A minibinder against ribosome recycling factor

An aspartate on a helix of the target, ribosome recycling factor from Colwelliaceae, lay where acidic side chains met a patch of leucines and alanine. The starting design, a helical minibinder of 76 residues, touched it with both charged and hydrophobic side chains. All structures and binding effects described here were computed, not measured.

Target sequence: MSAVCHILLPSFLRRAMRAFELKALVRTSGCELTRIGRSRNWRLTASREQMTTIIELVRDSEEETWQWLIKVLEQHRGSFTQQELQNLVQRNPEITVNELVNLANCTLAEARNAIDAHEWADD

Starting binder sequence: SRQRRQQEIALLQQFIAAFAASDVAEIERLLRENEHRPSEVVTFNAIFFKKFRRDGEAAKAKILQLQRNLLRQLQQ

That aspartate was D60. Along binder helix 3, K50, K51 and R54 formed salt bridges with target E62, E56 and D60, respectively, while F44, I47 and F48 covered the surface around target A24, L25 and L57. From helix 4, L66, N69 and Q73 gathered around target T28. Each mutant was made from the baseline, the best design so far, and compared with it.

The first mutant combined K to R at position 51 with N to E at position 69, and it ranked worse. Binder K51 had paired with target E56, and N69 had hydrogen-bonded to the backbone of target T28. Glutamate lacks asparagine's hydrogen-bond donor, but the mutant could not be placed reliably, and neither swap could be blamed alone.

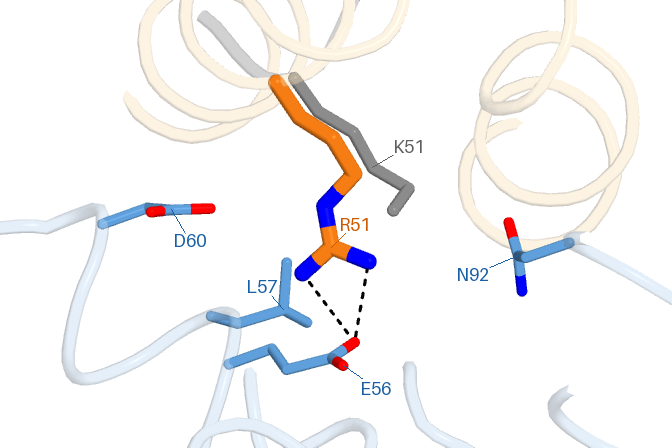
K to R at position 51, with the old side chain in gray, the new one in orange, and target E56, L57, D60 and N92 in blue. Each close-up shows one of several predicted models, with close polar atoms joined by dashes; a bond that most other predictions lack is treated as absent in the text.

Swapping L to M at position 66 was predicted to weaken binding. The leucine had rested against target T28 and L57. No dependable arrangement emerged with methionine, whose longer, more flexible chain may have fitted that space less well.

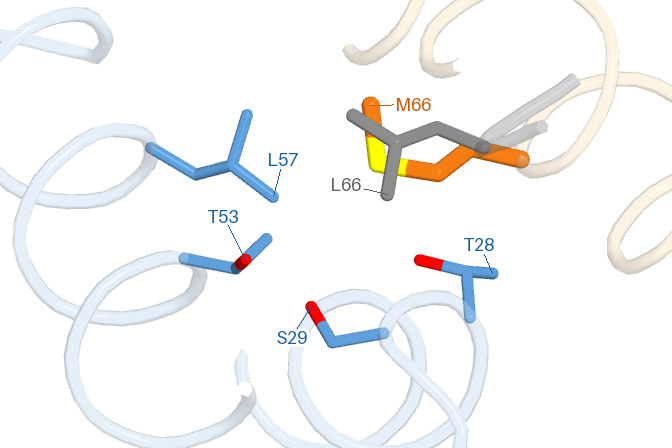
L to M at position 66, with target T28, S29, T53 and L57.

R to K at position 54 was computed to be unfavorable. The arginine had formed a salt bridge with target D60, and the mutant's placement was uncertain. Since lysine kept the charge, arginine's reach or its broad hydrogen-bonding tip probably mattered.

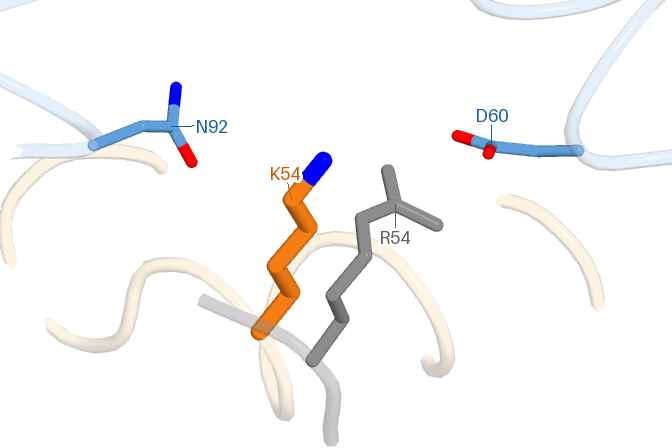
R to K at position 54, with target D60 and N92.

With K to Q at position 51 and D to E at position 55, the modelled interface improved. Position 51 traded its salt bridge with target E56 for a hydrogen bond to D60, and binder K62 took up the pairing with E56. Binder D55 had grazed target N92, whereas E55 had no consistent partner. The reorganized polar contacts may explain the gain, though neither swap was tested alone. Both entered the baseline.

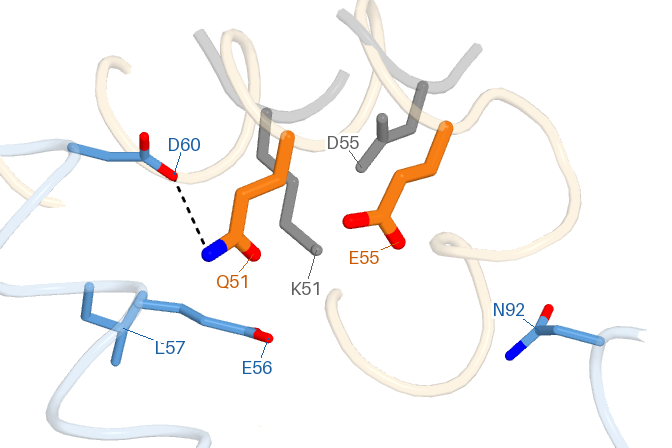
K to Q at position 51 and D to E at position 55, with target E56, L57, D60 and N92.

The mutant carrying L to P at position 70 ranked far worse. The leucine had only brushed target T28, yet no credible complex was found with proline. Proline lacks the backbone hydrogen that the interior of a helix needs, so it probably disturbed helix 4 and the neighboring contacts.

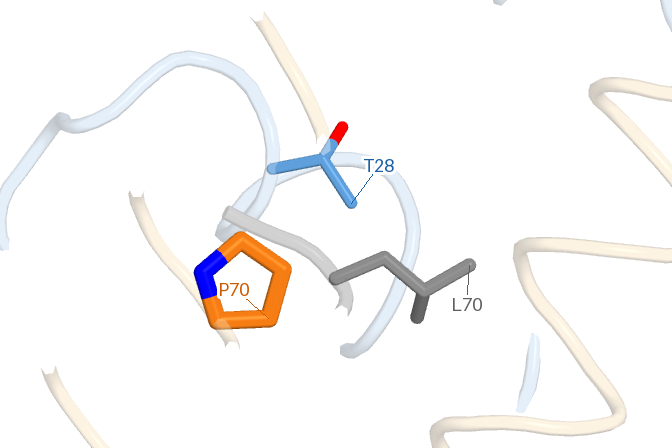
L to P at position 70, with target T28.

R to N at position 54 was predicted to weaken binding greatly. The model could not settle on how this mutant sat. Short, neutral asparagine cannot reproduce the salt bridge to target D60, and together with the milder loss for lysine, this suggested that both charge and reach counted.

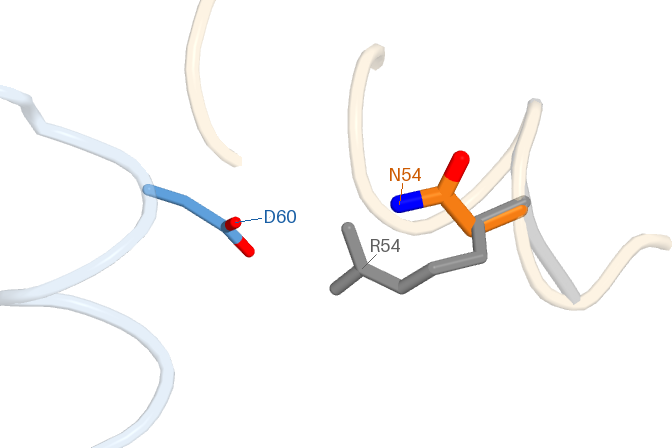
R to N at position 54, superimposed on the baseline's pose, with target D60.

After a swap of K to I at position 50, the design ranked far worse. The lysine had both hydrogen-bonded to the backbone of target D60 and paired with E62. An isoleucine side chain can do neither, a likely cause of the loss, although the mutant's own contacts remained unresolved.

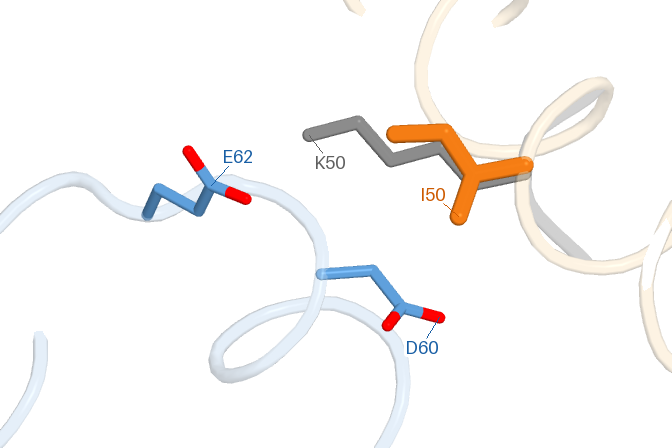
K to I at position 50, overlaid on the baseline's pose, with target D60 and E62.

The mutant with E to P at position 40 was predicted to bind more tightly. The glutamate had only skimmed target F20, E21 and A24, while proline nestled against E21. Binder Q73 gained a hydrogen bond to the backbone of target A24, though binder L66 lost touch with target L57. Removing a negative charge near E21 may have helped, and proline is usually tolerated near the start of a helix, where this one sat. The swap was carried forward.

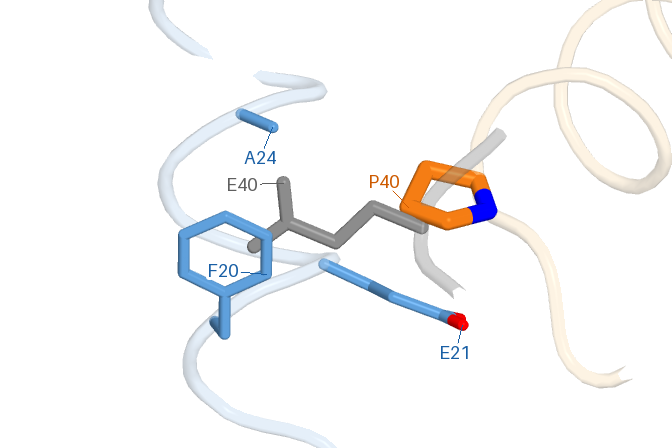
E to P at position 40, with target F20, E21 and A24.

With L to H at position 66, the modelled interface deteriorated sharply. Leucine had leaned on target T28, and histidine lay against L57 instead. Binder S39, P40 and F44 gained contacts with target E21, A24 and T28, respectively, but Q73 lost its bond to the A24 backbone. As with methionine, leucine's shape and hydrophobicity seemed hard to replace, even with added contacts elsewhere.

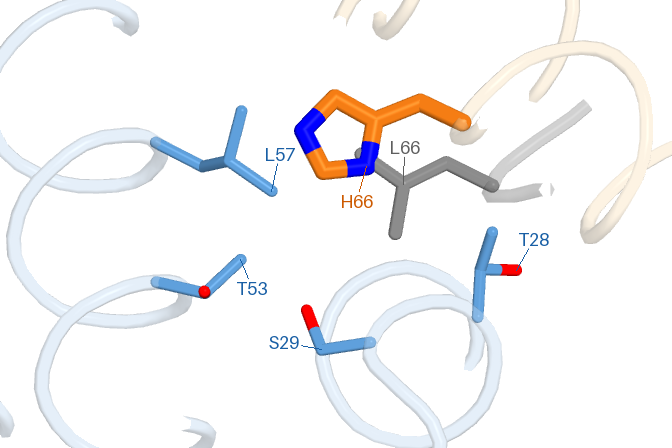
L to H at position 66, with target T28, S29, T53 and L57.

I to E at position 47 was computed to be highly unfavorable. The isoleucine had fitted against target L57, D60 and S61. The mutant gave no trustworthy complex, but a carboxylate there would presumably be partly buried and repelled by D60.

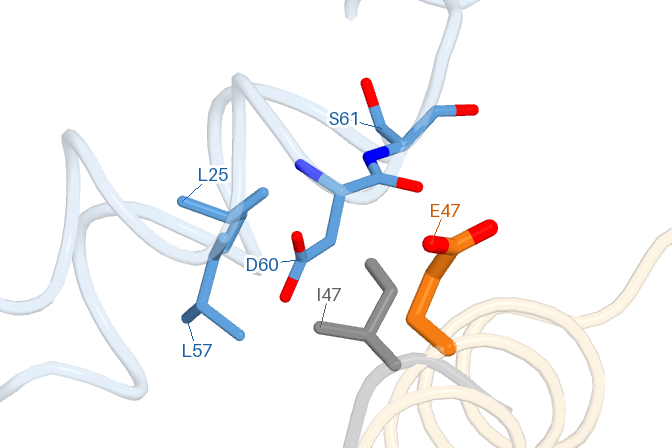
I to E at position 47, with target L25, L57, D60 and S61.

I to Q at position 47 also ranked far worse. Glutamine kept the contacts with target L57, D60 and S61 and added a hydrogen bond to the L57 backbone. Binder K62 reached target T53, while binder Q51 lost its bond to D60. Because a neutral residue also fared badly, the cost of burying a polar group seemed a better explanation than charge alone.

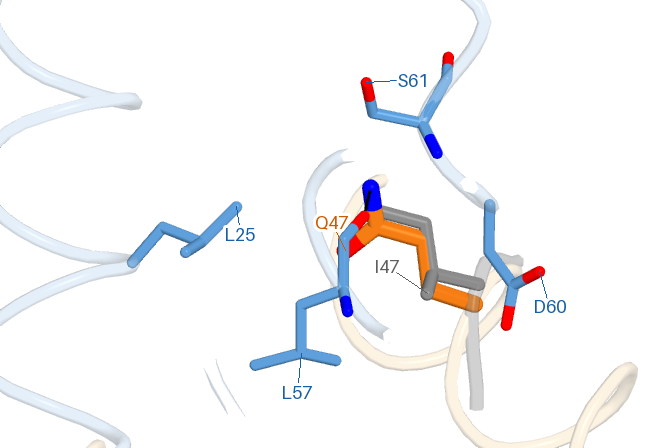
I to Q at position 47, with target L25, L57, D60 and S61.

The mutant with Q to K at position 73 was predicted to bind much more weakly. The glutamine had hydrogen-bonded to target T28 and the backbone of A24 while lying against A24 and R27. Lysine kept only the R27 contact. Losing those bonds, and bringing a positive charge beside an arginine, probably accounted for the drop.

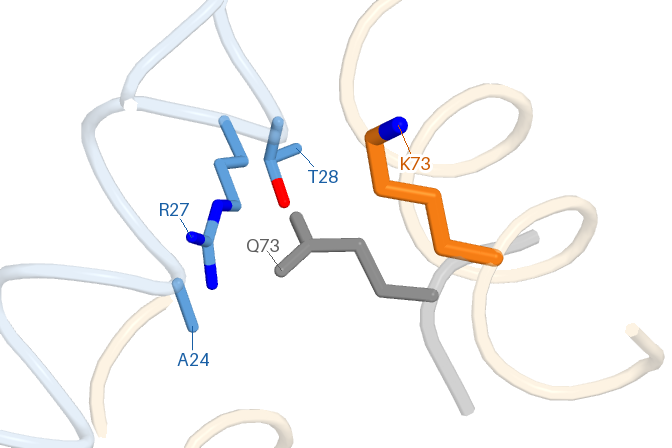
Q to K at position 73, with target A24, R27 and T28.

Swapping N to L at position 69 made the modelled interface deteriorate severely. Asparagine had pressed against target T28 and bonded to its backbone, whereas leucine hardly reached it. Binder F44 gained contact with T28, but Q73 lost its bond to the target A24 backbone. This spot apparently needed a hydrogen-bond donor, which leucine's side chain lacks.

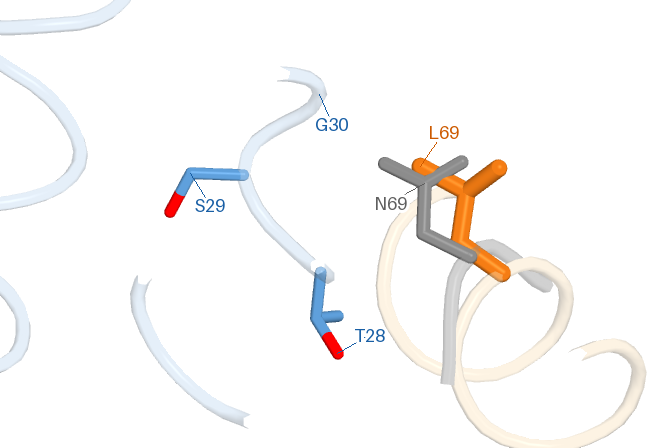
N to L at position 69, with target T28, S29 and G30.

P to D at position 38 was predicted to strengthen binding. This loop proline had made no lasting contact, and the aspartate sat near the like-charged target E21, so the local contacts did not explain the gain. Elsewhere, binder F44, E55 and L66 gained packing against target T28, R91 and L57, respectively, while Q73 lost its hydrogen bond to T28. A more flexible loop may have let the helices settle differently. The swap joined the baseline.

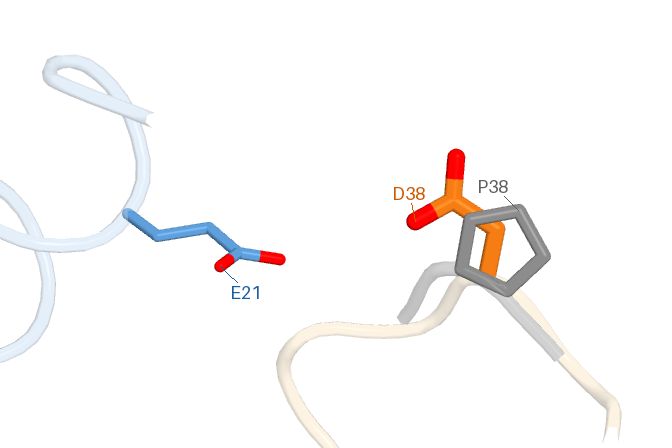
P to D at position 38, with target E21.

Together, I to T at position 47 and R to M at position 54 were computed to be very unfavorable. Binder I47 had by then covered target L25, L57, D60 and S61, and R54 still paired with D60. Threonine is smaller and more polar than isoleucine, and methionine is uncharged, so either could have hurt. The mutant's binding geometry stayed uncertain.

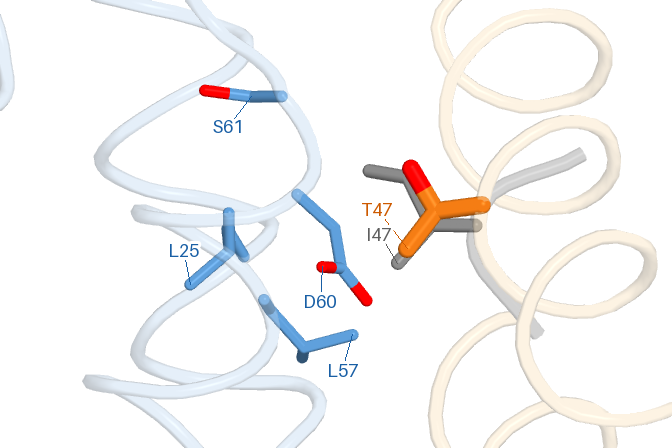
I to T at position 47, with target L25, L57, D60 and S61.

E to R at position 33 ranked worse. Neither side chain made a stable contact with the target from this position in helix 2. Binder I47 lost its packing against target L25, but the contacts did not show how the charge reversal led to that.

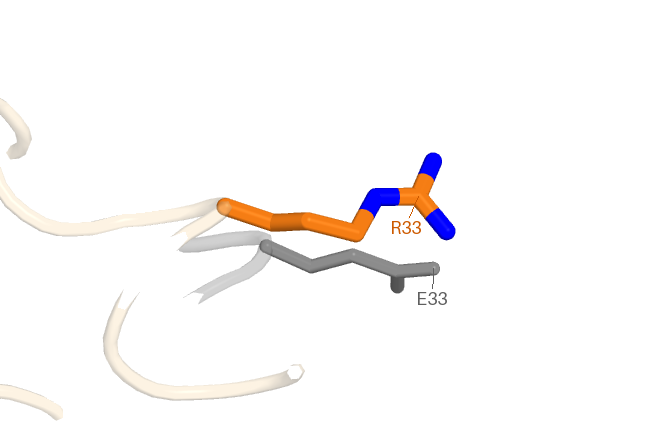
E to R at position 33, with no target residue near enough to draw.

The best design therefore carried P to D at position 38, E to P at position 40, K to Q at position 51 and D to E at position 55. It ranked far better than the start, and its interface was predicted with confidence.

Final binder sequence: SRQRRQQEIALLQQFIAAFAASDVAEIERLLRENEHRDSPVVTFNAIFFKQFRREGEAAKAKILQLQRNLLRQLQQ

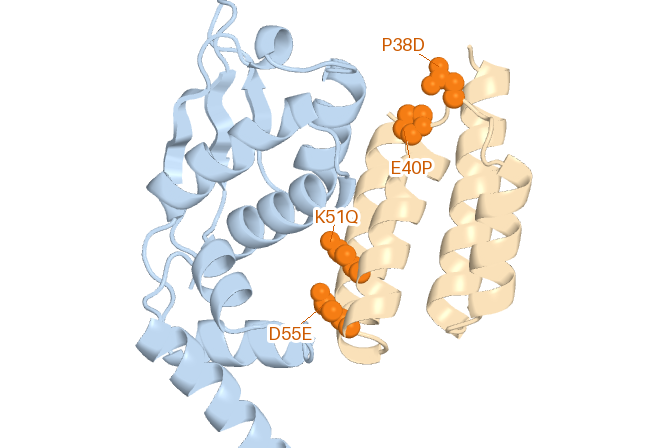
The whole final complex, with the target in pale blue, the binder in pale orange, and side chains that differ from the start as orange spheres.

Overall, the predictions favored a hydrophobic center, with binder I47 and L66 against the target surface around L25, T28 and L57. Binder F44 and F48 shared that surface but were never varied. Facing the target's acidic edge, the favored residues were lysine at 50 for E62 and the D60 backbone, and arginine at 54 for D60. Glutamine at 51 and glutamate at 55 were favored as a pair, with binder K62 meeting target E56. On helix 4, the amides N69 and Q73 suited the target backbone at T28 and A24.

The predictions disfavored polar residues at 47, methionine or histidine at 66, proline inside helix 4, arginine at 33, and every replacement tried at 50, 54, 69 and 73. The computed gains came from around the hydrophobic center, including aspartate at 38 and proline at 40, with the central residues left unchanged.